# Antibody Fv variants against a DUF5007 domain-containing protein

The target was a DUF5007 domain-containing protein from Porphyromonadaceae.

Target sequence: MKQFIIIIGICVVGLYGCHDMKIGYLKTDKAEYSPASMEVRRELNPYREPDRTILKTGADWASAEIGGVLGTNPIMYSLEGVRATDGGDAELFKEQVRVIGGGRVYFPSKDIKAPNGTYVLTIRVSNDSYTAVLKDVFTVVIKEK

Starting heavy and light chains, each numbered sequentially: VH: EVQLVESGGGLVQPGGSLRLSCAASEFTISSYAMSWVRQAPGKGLEWVSVIYAGDYTYYADSVKGRFTISRDSSKNTLYLQMNSLRAEDTAVYYCARLNDDFIMEYWGQGTLVTVSS VL: DIQMTQPPSPLFASVGDRVTITCRASQSISSYLAWYQQKPGKAPKLLIYKASTLQSGVPSRFSGSGSETEFTLTISSLQPDDFATYYCQQYRYMPLTFGQGTKVEIK

Predicted structure:
Amino acid sequence: MKQFIIIIGICVVGLYGCHDMKIGYLKTDKAEYSPASMEVRRELNPYREPDRTILKTGADWASAEIGGVLGTNPIMYSLEGVRATDGGDAELFKEQVRVIGGGRVYFPSKDIKAPNGTYVLTIRVSNDSYTAVLKDVFTVVIKEK
Amino acid sequence: EVQLVESGGGLVQPGGSLRLSCAASEFTISSYAMSWVRQAPGKGLEWVSVIYAGDYTYYADSVKGRFTISRDSSKNTLYLQMNSLRAEDTAVYYCARLNDDFIMEYWGQGTLVTVSS
Amino acid sequence: DIQMTQPPSPLFASVGDRVTITCRASQSISSYLAWYQQKPGKAPKLLIYKASTLQSGVPSRFSGSGSETEFTLTISSLQPDDFATYYCQQYRYMPLTFGQGTKVEIK
Repeated sequence: MKQFIIIIGICVVGLYGCHDMKIGYLKTDKAEYSPASMEVRRELNPYREPDRTILKTGADWASAEIGGVLGTNPIMYSLEGVRATDGGDAELFKEQVRVIGGGRVYFPSKDIKAPNGTYVLTIRVSNDSYTAVLKDVFTVVIKEK
Repeated sequence: EVQLVESGGGLVQPGGSLRLSCAASEFTISSYAMSWVRQAPGKGLEWVSVIYAGDYTYYADSVKGRFTISRDSSKNTLYLQMNSLRAEDTAVYYCARLNDDFIMEYWGQGTLVTVSS
Repeated sequence: DIQMTQPPSPLFASVGDRVTITCRASQSISSYLAWYQQKPGKAPKLLIYKASTLQSGVPSRFSGSGSETEFTLTISSLQPDDFATYYCQQYRYMPLTFGQGTKVEIK
């Protein structure tokens, strides 16, 4: 890796054609969420986490950060696609879901427009030189309670 | 001391509307869950509605669609808008502040609503 | 909905008596049960929460016990100030529900 950086530096100084050379790395073969799913519930239980915190603060439903992603920073995470089953509507879901930070999936806790159903997310992971697509890597289940 | 003072009760015809107010002092109303509980004359307590600090609201089935709980942080006041009133809505209405475990810790003294022809 | 059942009132007692008031839930509510005292013309007052935790400022003659579906409020030595109606209330599930009340009366 340091040799890769040195090679890039030499190319920039000596040969301007080195600007097309890919720098760094991105490894996603071990990428996973733990847990790999979350529930989004319309009716909250005051004595169950994270419902209690949501009731107190108005916070969104949130996943853990994705694990097993190694690479040259900055690493960007975005939604590549959604597959909906069990009565879901992928387009309405995509209007409300957010993927930010370390791949955290956020969904509103109020005014849920997406119907109840199962939503399977494909996440795009990228840095300056590389892109990976993690098909069907996280599931959101929207339900009444 | 925490104080809750209800107002806005009175006599109203069936099908009418009333708005109850609950003025809070010594705490910020938007920081706590707040509830309405009613008690018909000579009867027991019946939970009506709750609003959580995150602005989530829940209603008893008997009032769902007719009653709306809300608050105004600038006036430090909780409201209960009651529409399509019926004789069975006749009760003393209490407001209550919930503690950290969502238990009704502080209560107002109540305001009487009478729904009669 | 969770139904809360208190045995029919009134419950007659004398000053100095040990008074036991029961409350039964239609489903398990773990220990998410509160007890309230109400005197005529007054708002309810919280006595006990989490089935057995005494609210600040409540006399130690009051105690609570039970879990799951069976709960008891006990007054170890009834005082004149304790003649009132007592309500149990579950707060584990929506909708919040109260028992119908148990009135403690003289004699």

All structures and binding changes described here came from computer prediction for each variant, not from measurement.

## Round 1

Arginine in place of heavy Tyr52, with glutamate in place of heavy Tyr56, brought a large predicted loss of binding. Both tyrosines had rested against target Leu55, and Tyr56 had also met target Leu44, Ile54, Ser109 and Lys110. The variant could not be placed reliably, perhaps because charged groups suited this partly hydrophobic patch poorly.

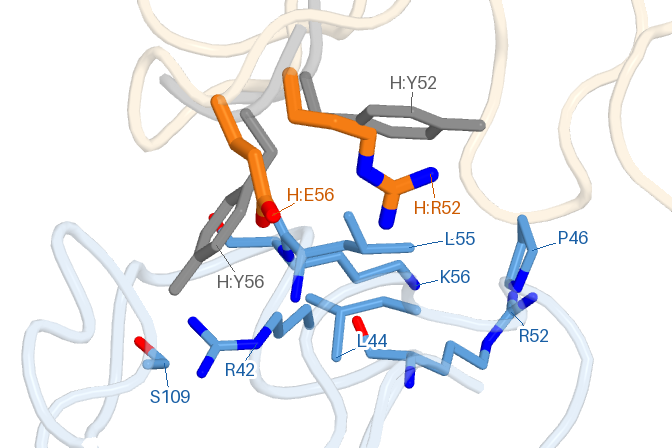
Heavy Arg52 and Glu56 overlaid on the parent pose near target Leu44, Leu55 and Ser109, with old side chains gray, new ones orange and target residues blue. Dashes in these pictures mark polar contacts in a single prediction; the text counts only contacts that most of the models share.

## Round 2

Lysine in place of heavy Gly54, with histidine in place of heavy Tyr56, tightened the predicted hold on the target. Lys54 formed a salt bridge with target Asp60, while glycine's backbone hydrogen bond to target Leu55 passed to heavy Ala53. His56, a smaller polar ring, kept the hydrogen bond to target Ser109 and contact with Leu55 and Lys110. Neither swap could be credited alone, and both entered the parent sequence.

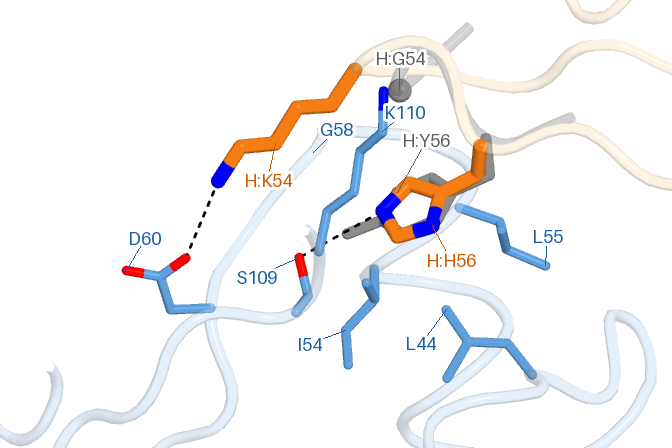
Heavy Lys54 and His56 with target Leu55, Asp60, Ser109 and Lys110.

## Round 3

Tryptophan in place of heavy Ala53 and methionine in place of heavy Phe102 came next, and modelled binding worsened sharply. Ala53 had sat against target Lys56 and Thr57, and Phe102 against target Pro46, Tyr47, Leu55 and Lys56. No dependable complex emerged; the bulky indole may have crowded alanine's site.

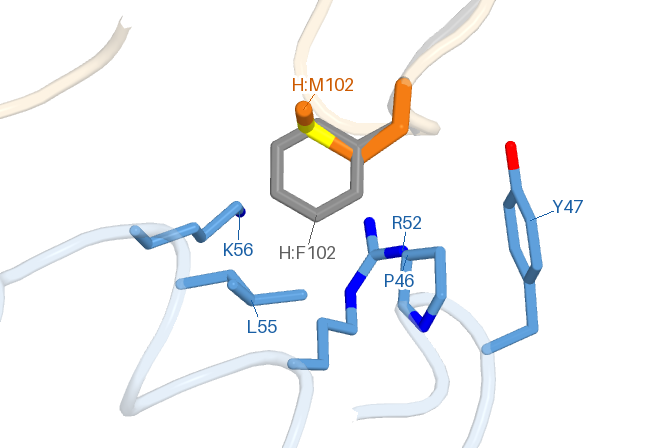
Heavy Met102 overlaid on the parent pose beside target Pro46, Tyr47 and Leu55.

## Round 4

The variant with methionine in place of heavy Phe102 and aspartate in place of light Tyr93 was predicted to be far less able to bind. Its position on the target was unresolved. Tyr93 had made no consistent contact, so the contacts could not show whether this swap added to any cost of removing the Phe102 ring.

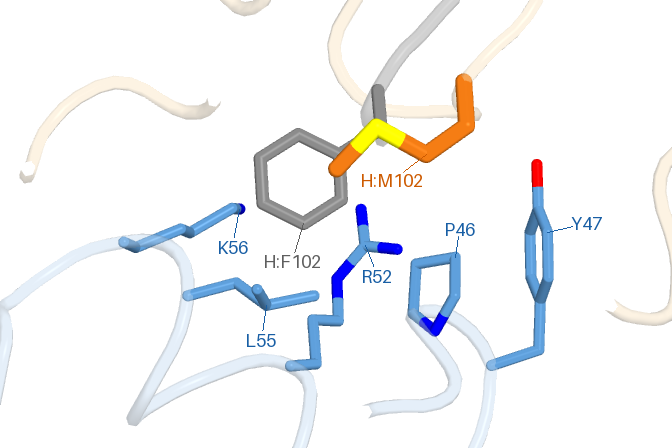
Heavy Met102 with target Pro46, Tyr47, Leu55 and Lys56.

## Round 5

With tyrosine in place of both heavy Asp100 and light Leu96, the modelled complex was much looser than with the parent sequence. Asp100 had hydrogen-bonded to target Arg52 and Lys56 through backbone atoms, while Leu96 only grazed target Tyr47. No reliable arrangement was found, possibly because of the added bulk or the loss of an acid beside basic residues.

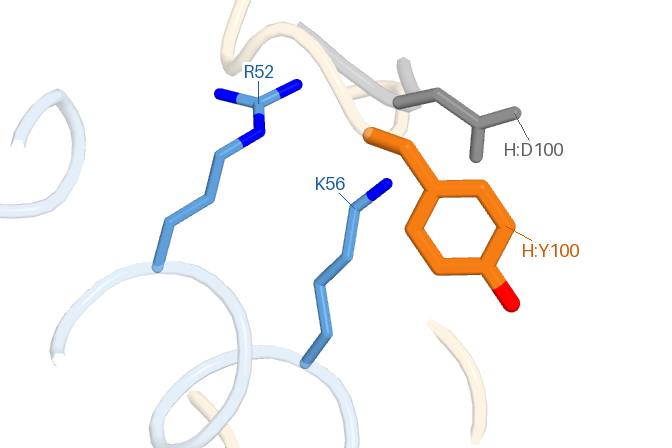
Heavy Tyr100 overlaid on the parent pose near target Arg52 and Lys56.

## Round 6

What leucine in place of heavy Tyr52 and threonine in place of light Arg92 did was greatly reduce predicted binding. Tyr52 had lain against target Pro46 and Leu55, whereas Arg92 only brushed target Asn45 and Tyr47. Although the variant's placement was uncertain, the result suggested that hydrophobicity alone might not replace a flat ring at heavy 52.

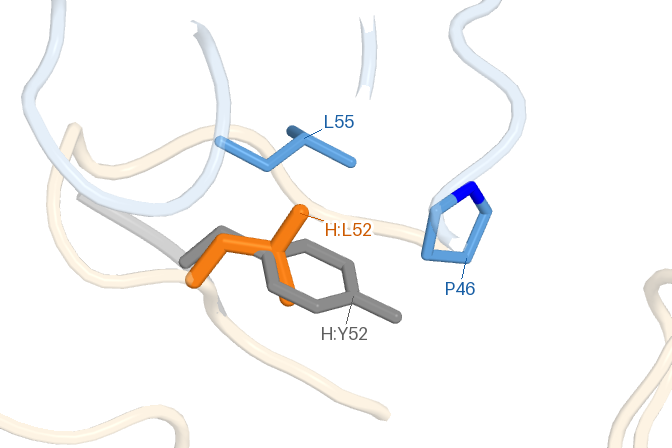
Heavy Leu52 overlaid on the parent pose beside target Pro46 and Leu55.

## Round 7

Glutamate in place of heavy Phe102, with proline in place of light Arg92, gave a predicted loss of binding. Glu102 stayed against target Pro46 and Tyr47 and formed salt bridges with target Arg52 and Lys56, but no longer reached Leu55. Heavy Ala53 lost its contacts, and Pro92 remained as peripheral as the arginine. The new charge pairs apparently did not offset the losses.

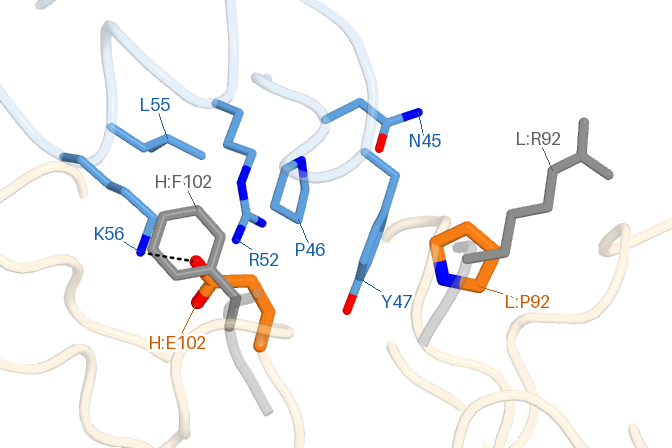
Heavy Glu102 and light Pro92 with target Asn45, Pro46, Tyr47, Arg52 and Lys56.

## Round 8

Serine in place of heavy Asp100, with methionine in place of light Tyr32, left the predicted hold far looser. The swaps removed an acid near target Arg52 and Lys56 and a ring lying against target Tyr47. Either could have mattered, and no trustworthy structure was available to distinguish them.

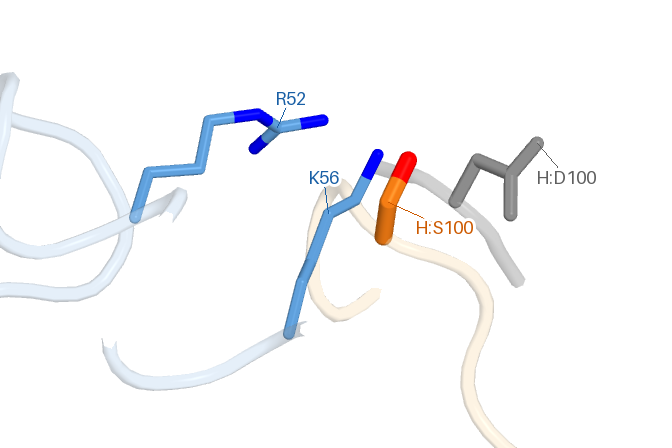
Heavy Ser100 overlaid on the parent pose near target Arg52 and Lys56.

## Round 9

Threonine in place of heavy Asp101 was combined with phenylalanine in place of light Tyr32, and computed binding worsened greatly. The complex was poorly defined. Threonine could not reproduce the salt bridge from Asp101 to target Arg52, a plausible cause, although the hydroxyl lost beside target Tyr47 may also have counted.

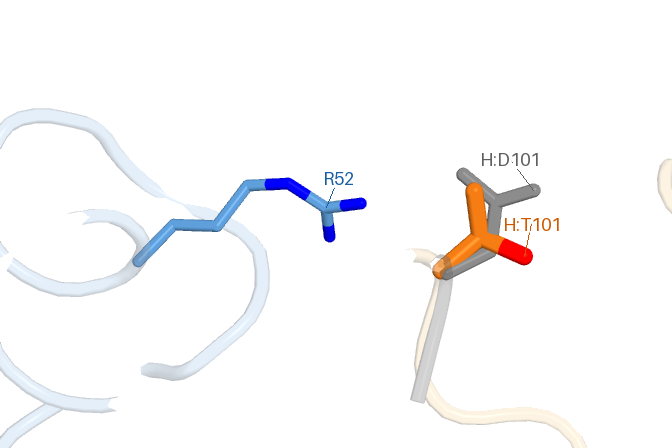
Heavy Thr101 overlaid on the parent pose beside target Arg52.

## Round 10

The variant with phenylalanine in place of heavy Tyr52 and glutamate in place of heavy Ala53 was predicted to bind about as well as the parent sequence. Phe52 preserved contact with target Pro46 and Leu55, suggesting that the ring mattered more than the hydroxyl. Glu53 traded alanine's contacts for a salt bridge with target Lys56, while heavy Lys54 lost its bridge to target Asp60. Neither swap was retained.

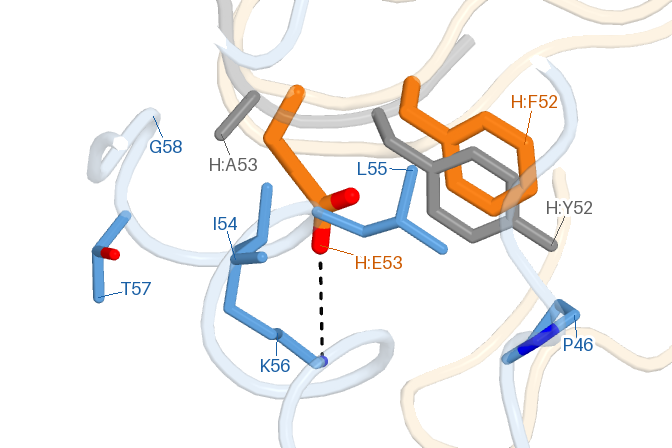
Heavy Phe52 and Glu53 with target Pro46, Leu55, Lys56 and Thr57.

## Round 11

With tyrosine in place of heavy Asp55 and serine in place of light Leu96, the computed complex was much looser. Asp55 had made a backbone hydrogen bond to target Lys110, and Leu96 had scarcely met the target. The variant had no convincing placement, and these sparse contacts did not explain so large a loss.

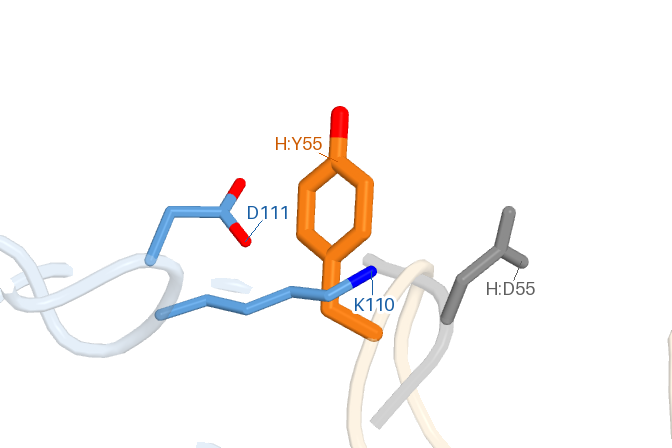
Heavy Tyr55 overlaid on the parent pose near target Lys110 and Asp111.

## Round 12

What glycine in place of heavy Lys54 and methionine in place of heavy Phe102 did was boost predicted binding. The restored glycine gave up the salt bridge to target Asp60 but regained its backbone hydrogen bond to target Leu55. Met102 touched only target Pro46 and Tyr47, while heavy His56, heavy Tyr58 and light Met94 gained contacts with target Ile54, Arg42 and Glu43, respectively. Met102 had also featured in rounds 3 and 4, so its effect probably depended on the accompanying swap. This variant became the parent sequence.

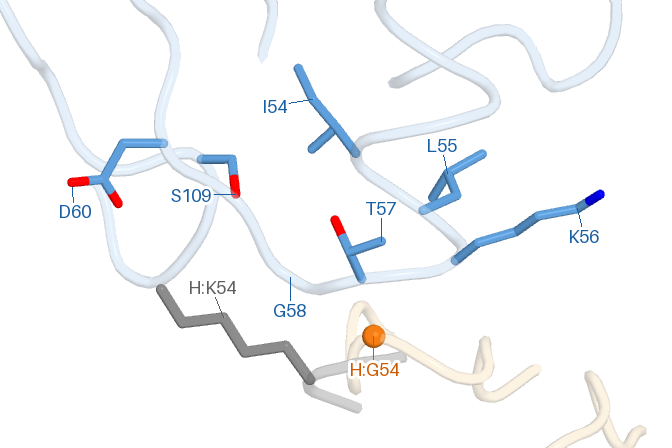
Heavy Gly54 with target Leu55, Gly58 and Asp60.

## Round 13

Methionine in place of heavy Tyr52, with asparagine in place of light Tyr32, produced a large predicted loss. The former rings had contacted target Leu55 and Tyr47, respectively. No credible complex was obtained, consistent with a need for aromatic surface at one or both positions.

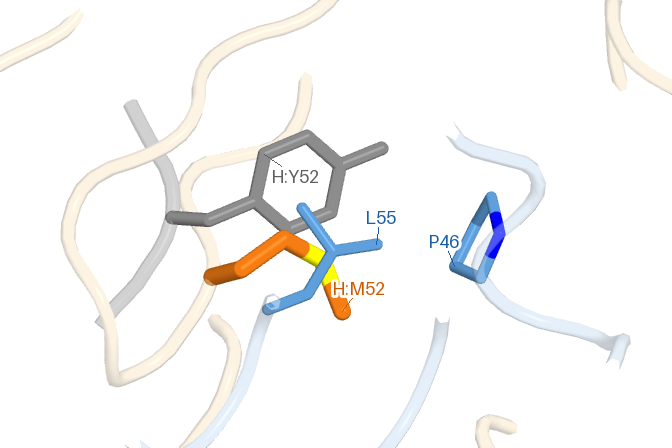
Heavy Met52 with target Pro46 and Leu55.

## Round 14

Proline in place of heavy Ala33, with lysine in place of heavy Ala53, greatly loosened the modelled hold. Ala53 had touched target Lys56, whereas Ala33 had no regular partner. With the structure uncertain, repulsion between the lysines and loop distortion by proline both remained possible.

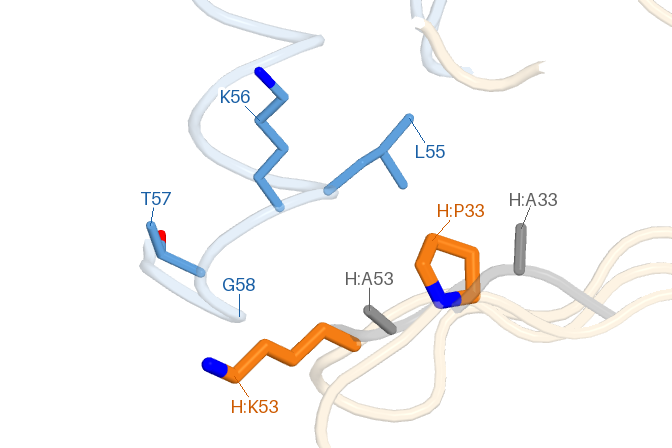
Heavy Pro33 and Lys53 with target Leu55, Lys56 and Thr57.

## Round 15

Isoleucine in place of heavy Gly54 and histidine in place of light Tyr91 were tested together, and predicted binding worsened sharply. Gly54 had made backbone hydrogen bonds to target Leu55 and Lys110, and Tyr91 had lain against and hydrogen-bonded to target Tyr47. No stable placement emerged. Since lysine had been accommodated at heavy 54, isoleucine's branching or the change at light 91 seemed likelier causes than size alone.

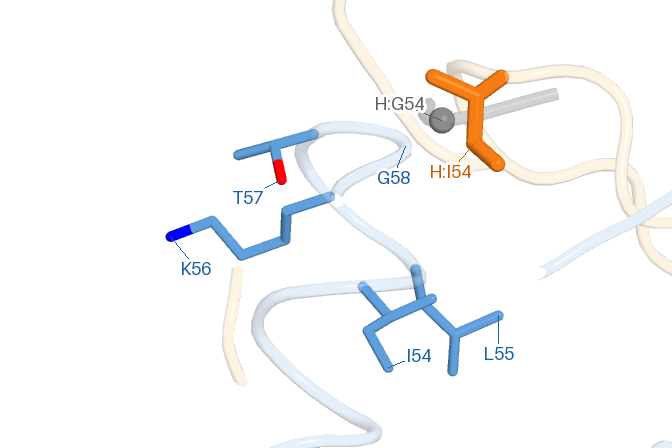
Heavy Ile54 with target Ile54, Leu55 and Lys56.

## The best design and what the target favored

The best design came from round 12 and differed from the start only by histidine in place of heavy Tyr56 and methionine in place of heavy Phe102. It was predicted to bind far better than the start, with moderate confidence in the modelled interface.

Final sequences: VH: EVQLVESGGGLVQPGGSLRLSCAASEFTISSYAMSWVRQAPGKGLEWVSVIYAGDHTYYADSVKGRFTISRDSSKNTLYLQMNSLRAEDTAVYYCARLNDDMIMEYWGQGTLVTVSS VL: DIQMTQPPSPLFASVGDRVTITCRASQSISSYLAWYQQKPGKAPKLLIYKASTLQSGVPSRFSGSGSETEFTLTISSLQPDDFATYYCQQYRYMPLTFGQGTKVEIK

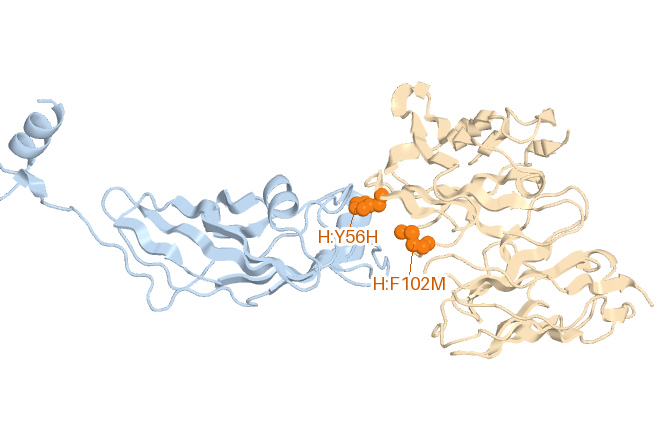
The whole final complex, with the target pale blue, the binder pale orange and side chains differing from the start as orange spheres.

Because every round paired swaps, preferences at single positions remained inferences. Around target Leu55, the predictions favored an aromatic ring at heavy 52, alanine at heavy 53 (glutamate was tolerated) and glycine at heavy 54 for backbone hydrogen bonding. They favored histidine at heavy 56, reaching target Ser109 and Lys110, and kept heavy Tyr58 along target residues 42 to 44. Around target Tyr47, they favored tyrosines at light 32 and 91 and a hydrophobic residue at heavy 102, with aspartates at heavy 100 and 101 near basic Arg52.

The predictions argued against non-aromatic residues at heavy 52, bulky or positive ones at heavy 53, and removal of those aspartates or light-chain tyrosines. They also argued against relying on added salt bridges, since none of those introduced survived into the best design.